# Fitting a nanobody to Meloidogyne L-dopachrome isomerase

This site on L-dopachrome isomerase from the nematode Meloidogyne mixes charged side chains with small nonpolar patches, spread over helices and loops. A binder has to cover the nonpolar parts without stripping water from polar groups that it cannot pair.

Target sequence: MPILQVFTNIASKSIPSEFSKAAKIIANLTGKKEASVMVLVNAGNVGCFGGSTDPFIYAELQSIGGFTDPNKVTGEMTKLFTEHFGVPGSRVYMKLTGPDANQIACDGKLKG

Starting nanobody: QVQLQESGGGLVQAGGSLRLSCAASGTKYKIILRGWYRQAPGKEREFVAAIDSYGSTLYADSVKGRFTISRDNAKNTVYLQMNSLKPEDTAVYYCAVKTLDSRTMVIDTYWGQGTQVTVSS

Here is the predicted structure of the unmutated complex.
Amino acid sequence: MPILQVFTNIASKSIPSEFSKAAKIIANLTGKKEASVMVLVNAGNVGCFGGSTDPFIYAELQSIGGFTDPNKVTGEMTKLFTEHFGVPGSRVYMKLTGPDANQIACDGKLKG
Amino acid sequence: QVQLQESGGGLVQAGGSLRLSCAASGTKYKIILRGWYRQAPGKEREFVAAIDSYGSTLYADSVKGRFTISRDNAKNTVYLQMNSLKPEDTAVYYCAVKTLDSRTMVIDTYWGQGTQVTVSS
Repeated sequence: MPILQVFTNIASKSIPSEFSKAAKIIANLTGKKEASVMVLVNAGNVGCFGGSTDPFIYAELQSIGGFTDPNKVTGEMTKLFTEHFGVPGSRVYMKLTGPDANQIACDGKLKG
Repeated sequence: QVQLQESGGGLVQAGGSLRLSCAASGTKYKIILRGWYRQAPGKEREFVAAIDSYGSTLYADSVKGRFTISRDNAKNTVYLQMNSLKPEDTAVYYCAVKTLDSRTMVIDTYWGQGTQVTVSS
């Protein structure tokens, strides 16, 4: 089950309403079903990166079992963020994690 | 409020080169991203390349290694050098900039009128 969390200091109204298209891209990148993808955007945060309040993104993408090609994953996700959020790729920081199935639950049941 | 003036499009044979230019004017807001998009007939507009205010670049996979984005800050101009052109590169190319209002953290996008690039086989 892929979960994307996005944290940004961009105003909420600048986040495109069609960001749900990210779920399809994440499904393709992870080999998982789009229906299993969760996308959360936390906008309007107060923060800085590199001593600057210029727009930035911190994103966490987790998928059970990890990623076959993490460089491709972060490259494609950065293109998505630049295209849809307008944040320069140099100010996009991503963490990729592969939790164990026994660390993820849905409907009160472990996936593992 | 932002005016974008594109130039450099035209007709070129496959394997040839073109250089697109886009000059920006008319904004007090910081331009944080300059980019190029393209739209072929019957297709959605697609991302081609972008360069940020720090000089970092990003390319669509379909153009990587053939296209180079660059900028001249003194002229407020972004360039797209297109080498090894293919018929599949035929499209209207749009310059785009994103601006930041640092008081509100709102980002806005401004588009050029587009310039036609046609690559003949």

Numbering runs sequentially along each chain rather than by an antibody scheme. Every swap is in the nanobody, and each mutant is built from and compared with the incumbent, the best design so far. All structures and outcomes come from computation, not experiment.

## I107W

In CDR3, I107 rests against target I10 and P55, and its backbone hydrogen-bonds to target S14. I107W appears highly detrimental to predicted binding. The mutant has no reliable pose, perhaps because tryptophan is too bulky here.

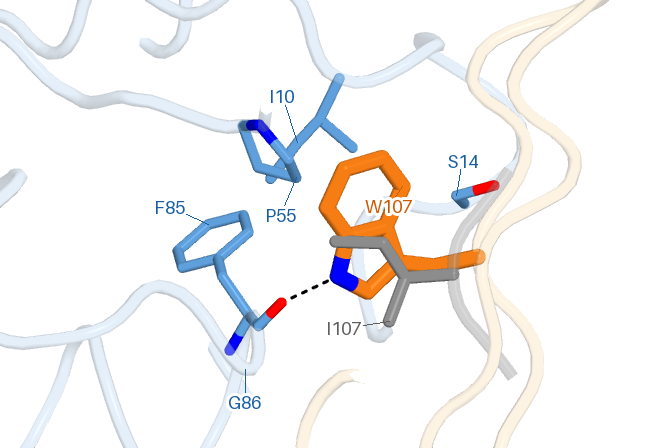
I107W beside target I10, S14 and P55, with the old side chain gray, the new one orange and target residues blue. The close-ups each come from a single predicted structure, whose polar contacts are dashed; only those that persist from model to model count as bonds in the text.

## D52F/M105G

D52 in CDR2 touches target P88. M105 in CDR3 lies against target N9, I10 and P55, and pairs backbone to backbone with target A11. Relative to the incumbent, D52F/M105G is likely to be very harmful to binding. No dependable pose emerges, and the blame cannot be divided between the swaps.

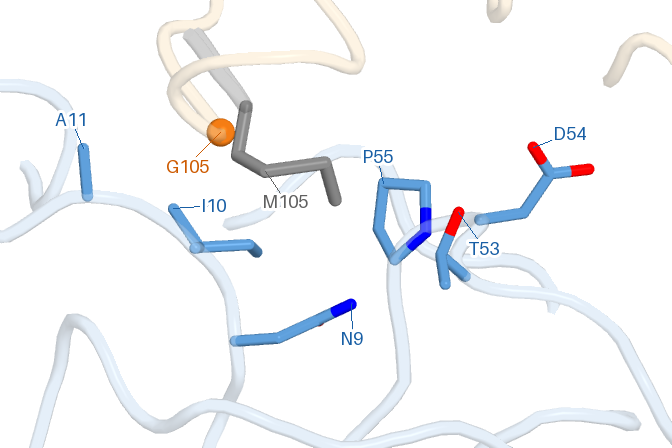
M105G near target N9, I10, A11 and P55.

## D52W/I107W

Tryptophans replace D52, next to target P88, and I107, next to target I10 and P55. Introducing both is predicted to lower binding. The pose is again uncertain, so contacts cannot explain why the loss is smaller than with I107W alone.

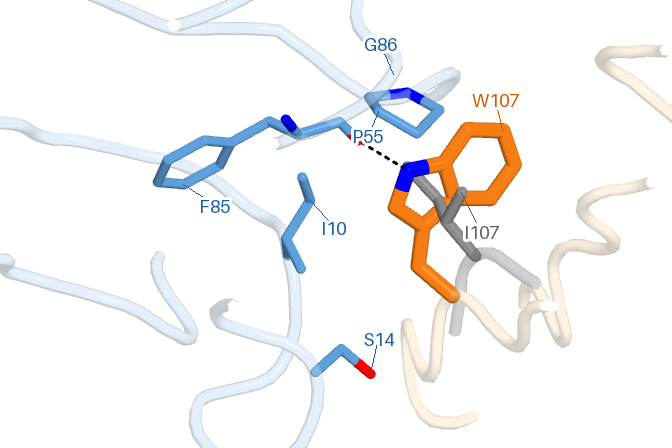
I107W near target I10, S14 and P55.

## L33I

L33 in CDR1 leans on target P88. With L33I, the modelled affinity falls. Isoleucine touches target G86, V87 and P88, while binder K98 gains a hydrogen bond to the backbone of target E83 and binder I107 reaches target G86. These added contacts leave the loss unexplained.

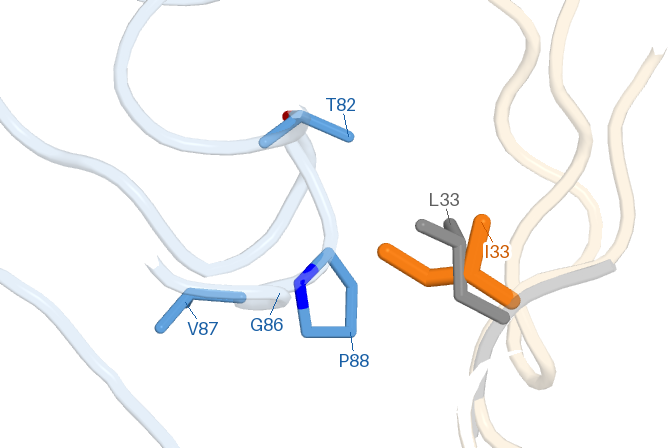
L33I near target G86, V87 and P88.

## L33Y

The same leucine on target P88 now becomes tyrosine. L33Y appears beneficial to predicted binding, and this mutant becomes the incumbent. The ring lies against target T82 and G86, while binder K98 gains a bond to the backbone of target E83 and contact with target F85. A long, flat side chain may suit this helix end.

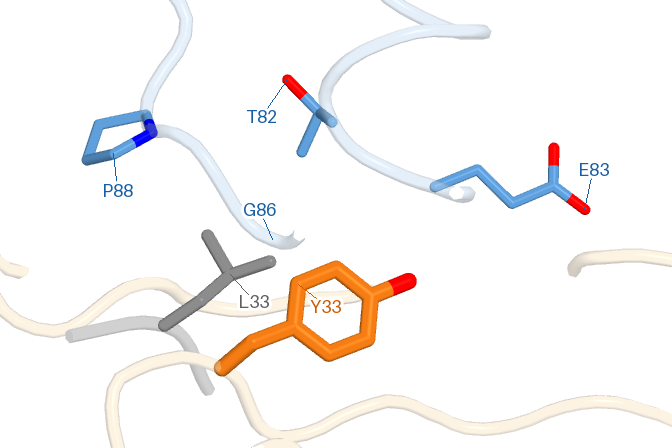
L33Y near target T82, E83, G86 and P88.

## Y54W

Binder Y54, in CDR2, hydrogen-bonds to target D54 and touches target P88 and R91. Y54W is expected to bind less well than the incumbent. Only the contact with target R91 survives, suggesting that the larger ring sits poorly among its present neighbours.

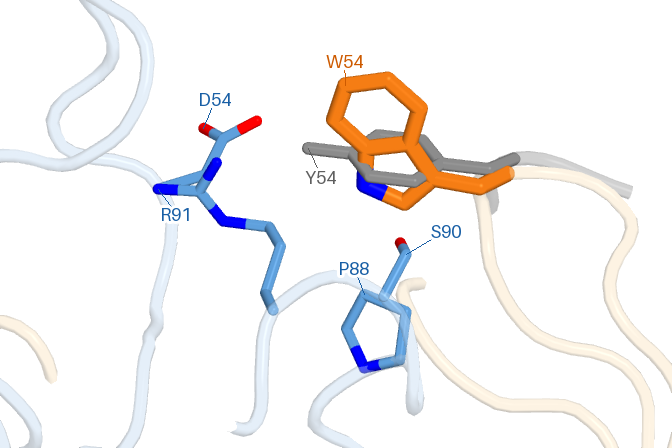
Y54W near target D54, P88 and R91.

## K98W

K98 in CDR3 hydrogen-bonds to the backbone of target E83 and H84 and lies along target F85 and G86. Introducing K98W is predicted to lower binding sharply. Tryptophan touches target T82, E83, F85 and G86 but makes neither bond. Exposed carbonyls at a helix end probably prefer lysine's positive amine.

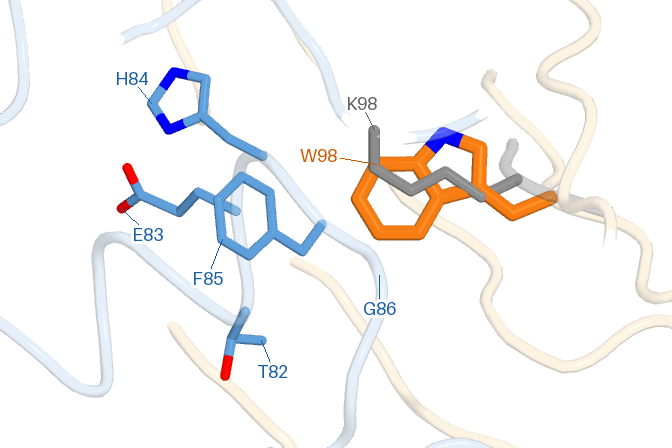
K98W near target E83, H84, F85 and G86.

## Y54D/L58A

Binder Y54 meets target D54, P88 and R91, while L58, also in CDR2, covers target K79 and T82. With Y54D/L58A, the computed affinity falls. The aspartate keeps target P88 and bonds to target S90, alanine makes no lasting contact, and binder K98 loses its bond to target H84. Lost packing or repulsion from target D54 could be responsible.

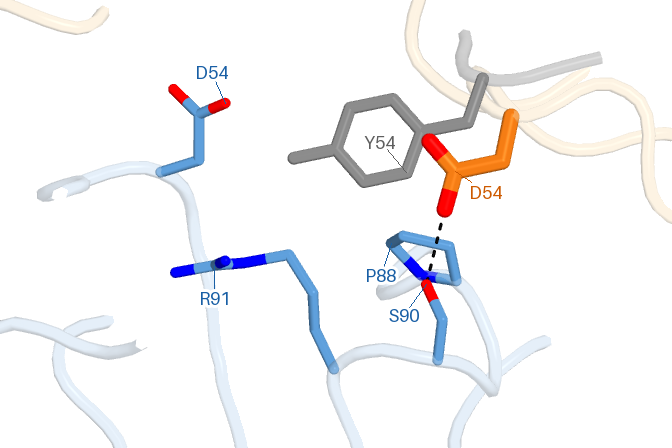
Y54D near target D54, P88 and S90.

## D52T/Y54W

Binder D52 and Y54 both touch target P88, and the tyrosine also meets target D54 and R91. D52T/Y54W appears beneficial to predicted binding, and both swaps are carried forward. T52 only grazes target T82, G86 and P88, but W54 now hydrogen-bonds to target D54 and presses against it and target P55 and P88.

Y54W alone loses in this same background, so its value depends on position 52. The neutral threonine may let the ring settle differently, although D52T is never tested alone.

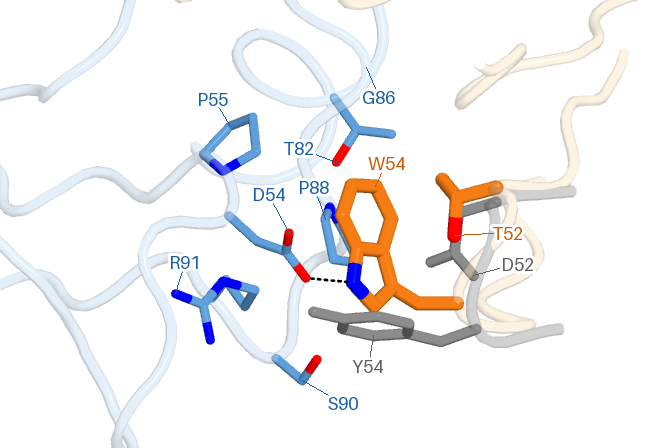
D52T/Y54W near target D54, P55 and P88.

## M105G

M105 spans target N9, I10 and P55. M105G is likely to weaken binding relative to the incumbent. The backbone bond to target A11 persists but the packing disappears, which suggests that the side chain contributes in its own right.

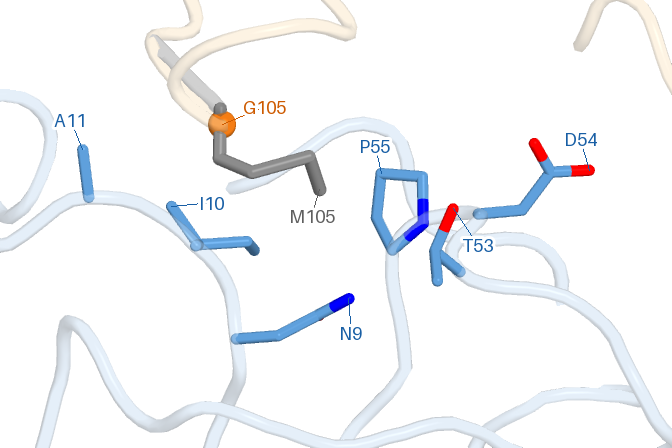
M105G beside target N9, I10, A11 and P55.

## Y59R

Y59 in CDR2 only brushes target K79. Introducing Y59R is predicted to leave binding about the same, and the incumbent stays. Arginine finds no stable partner, probably because this position is peripheral.

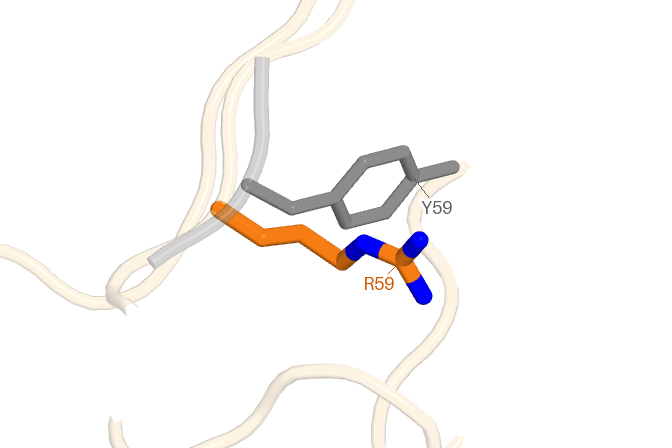
Y59R, with no target residue close enough to draw.

## K30R

K30 in CDR1 forms a salt bridge with target D54 in the starting design but has no steady contact in the incumbent. With K30R, the predicted affinity rises, making this the new incumbent. Arginine restores the bridge, plausibly through its longer reach and broad guanidinium group.

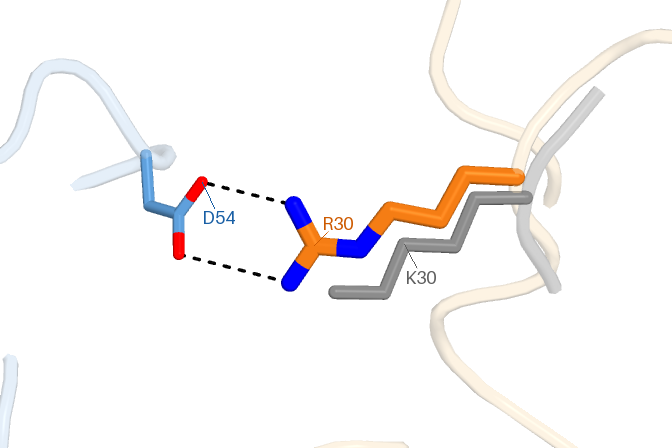
K30R near target D54.

## I107S

I107 sits against target I10, its backbone bonded to target S14. I107S appears severely detrimental to modelled binding. The mutant cannot be placed with confidence, and serine may be too small and polar to anchor the loop.

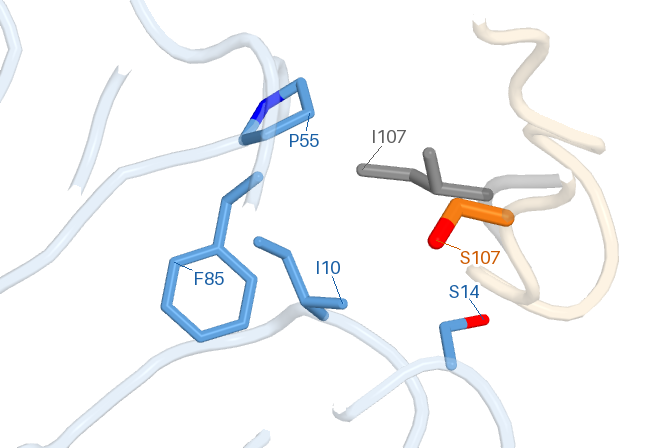
I107S laid onto the earlier design's pose, near target I10, S14, P55 and F85.

## R30L/T52V

R30 pairs with target D54, and T52 skims target T82, G86 and P88. R30L/T52V is expected to bind far less well than the incumbent. Valine settles on target P88, but leucine has no lasting contact, and binder W54 loses target D54 and P55. Removing the charge is a plausible cause, though neither swap is isolated.

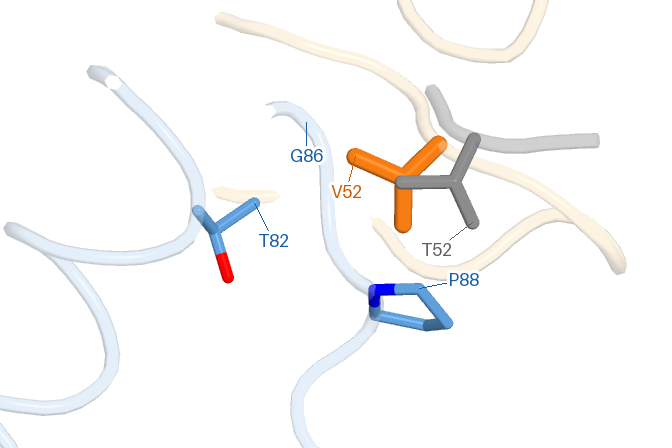
T52V near target T82, G86 and P88.

## R30K/S56V

R30 bridges to target D54, while S56 in CDR2 lightly touches target P88 and G89. Introducing R30K/S56V is predicted to lower binding greatly. Lysine makes no bridge, valine merely grazes target P88, and binder W54 again loses target D54 and P55. Arginine may help hold that ring in place, though valine could share the blame.

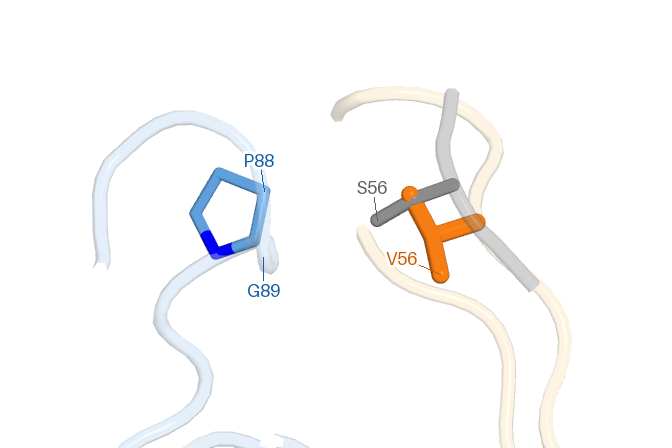
S56V near target P88 and G89.

## R30K/M105T

R30 holds target D54, and M105 covers target N9, I10 and P55. With R30K/M105T, the computed affinity falls steeply. Threonine hydrogen-bonds to the backbone of target N9 and A11 but gives up methionine's packing. The salt bridge goes too, and binder W54 loses its bond to target D54 and its contact with target P55. Both swaps probably contribute.

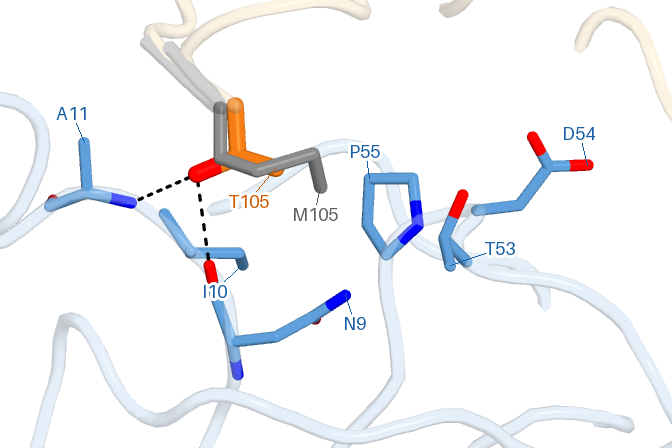
M105T near target N9, I10, A11 and P55.

## Y59I

Y59 makes only glancing contact with target K79. Y59I appears inconsequential for predicted binding and is not kept. Like arginine, isoleucine has no steady partner, as expected at the edge of the interface.

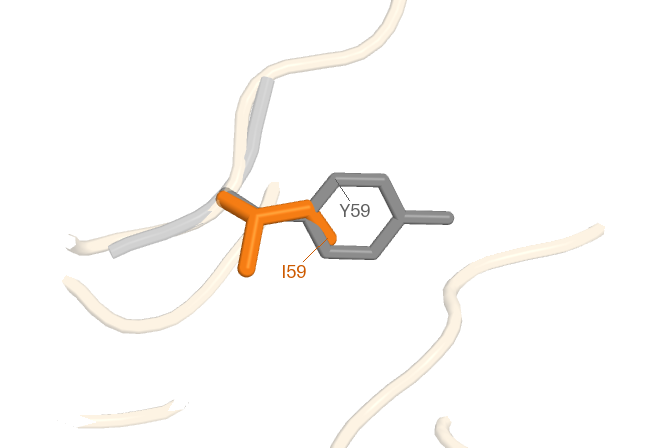
Y59I, with no target residue near enough to show.

## Y33H

Y33 covers target T82, E83 and G86. Relative to the incumbent, Y33H is likely to be detrimental to binding. Histidine keeps only target G86, so its smaller ring seems unable to span the patch.

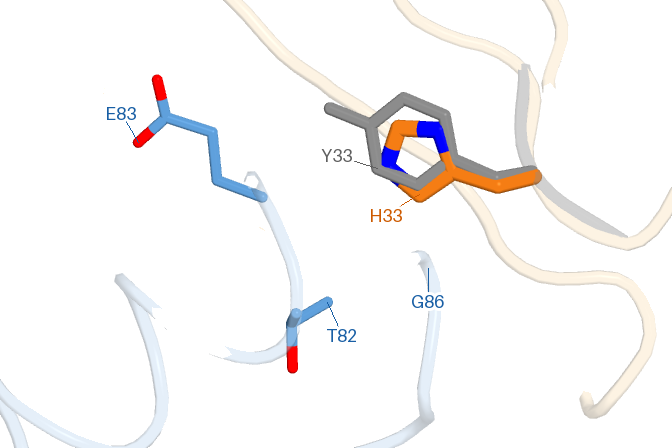
Y33H near target T82, E83 and G86.

## I107Q

I107 contacts target I10 and, through its backbone, target S14. Introducing I107Q is predicted to lower binding. Glutamine keeps both contacts and adds a hydrogen bond to the backbone of target F85, while binder K98 loses its packing there. The new bond may not repay the cost of taking an amide out of water.

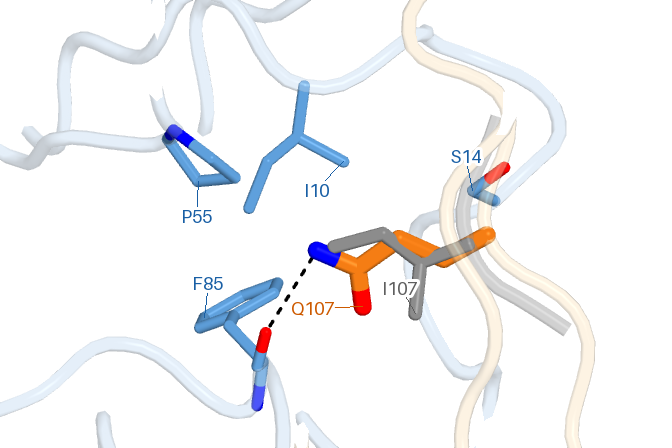
I107Q near target I10, S14 and F85.

## What this target wants from a binder

The best design is K30R/L33Y/D52T/Y54W, predicted to bind far better than the start and with a confidently modelled interface.

Final sequence: QVQLQESGGGLVQAGGSLRLSCAASGTKYRIIYRGWYRQAPGKEREFVAAITSWGSTLYADSVKGRFTISRDNAKNTVYLQMNSLKPEDTAVYYCAVKTLDSRTMVIDTYWGQGTQVTVSS

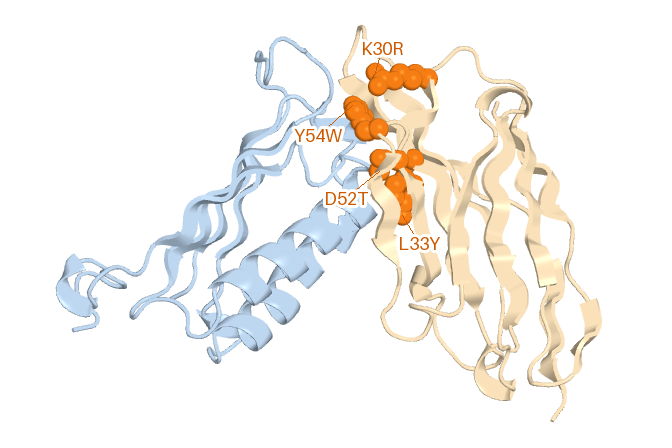
The final complex, with the target pale blue, the binder pale orange and side chains that differ from the start as orange spheres.

Around target D54 and P55, the predictions favor arginine at binder position 30 for a salt bridge, and tryptophan at 54 when threonine accompanies it at 52. At the helix end, from target T82 to G86, they favor tyrosine's broad ring at binder position 33 and lysine at 98 to bond with the backbone. Over target I10, they favor the nonpolar binder residues M105 and I107. Binder L58 also packs against the target, though its value is not isolated, while position 59 tolerates both swaps tried.

The predictions argue against tryptophan at binder position 98, shortening 105, bulky or polar residues at 107, and giving up R30. They also warn against trusting an added contact, especially one that displaces an existing hydrogen bond or nonpolar fit.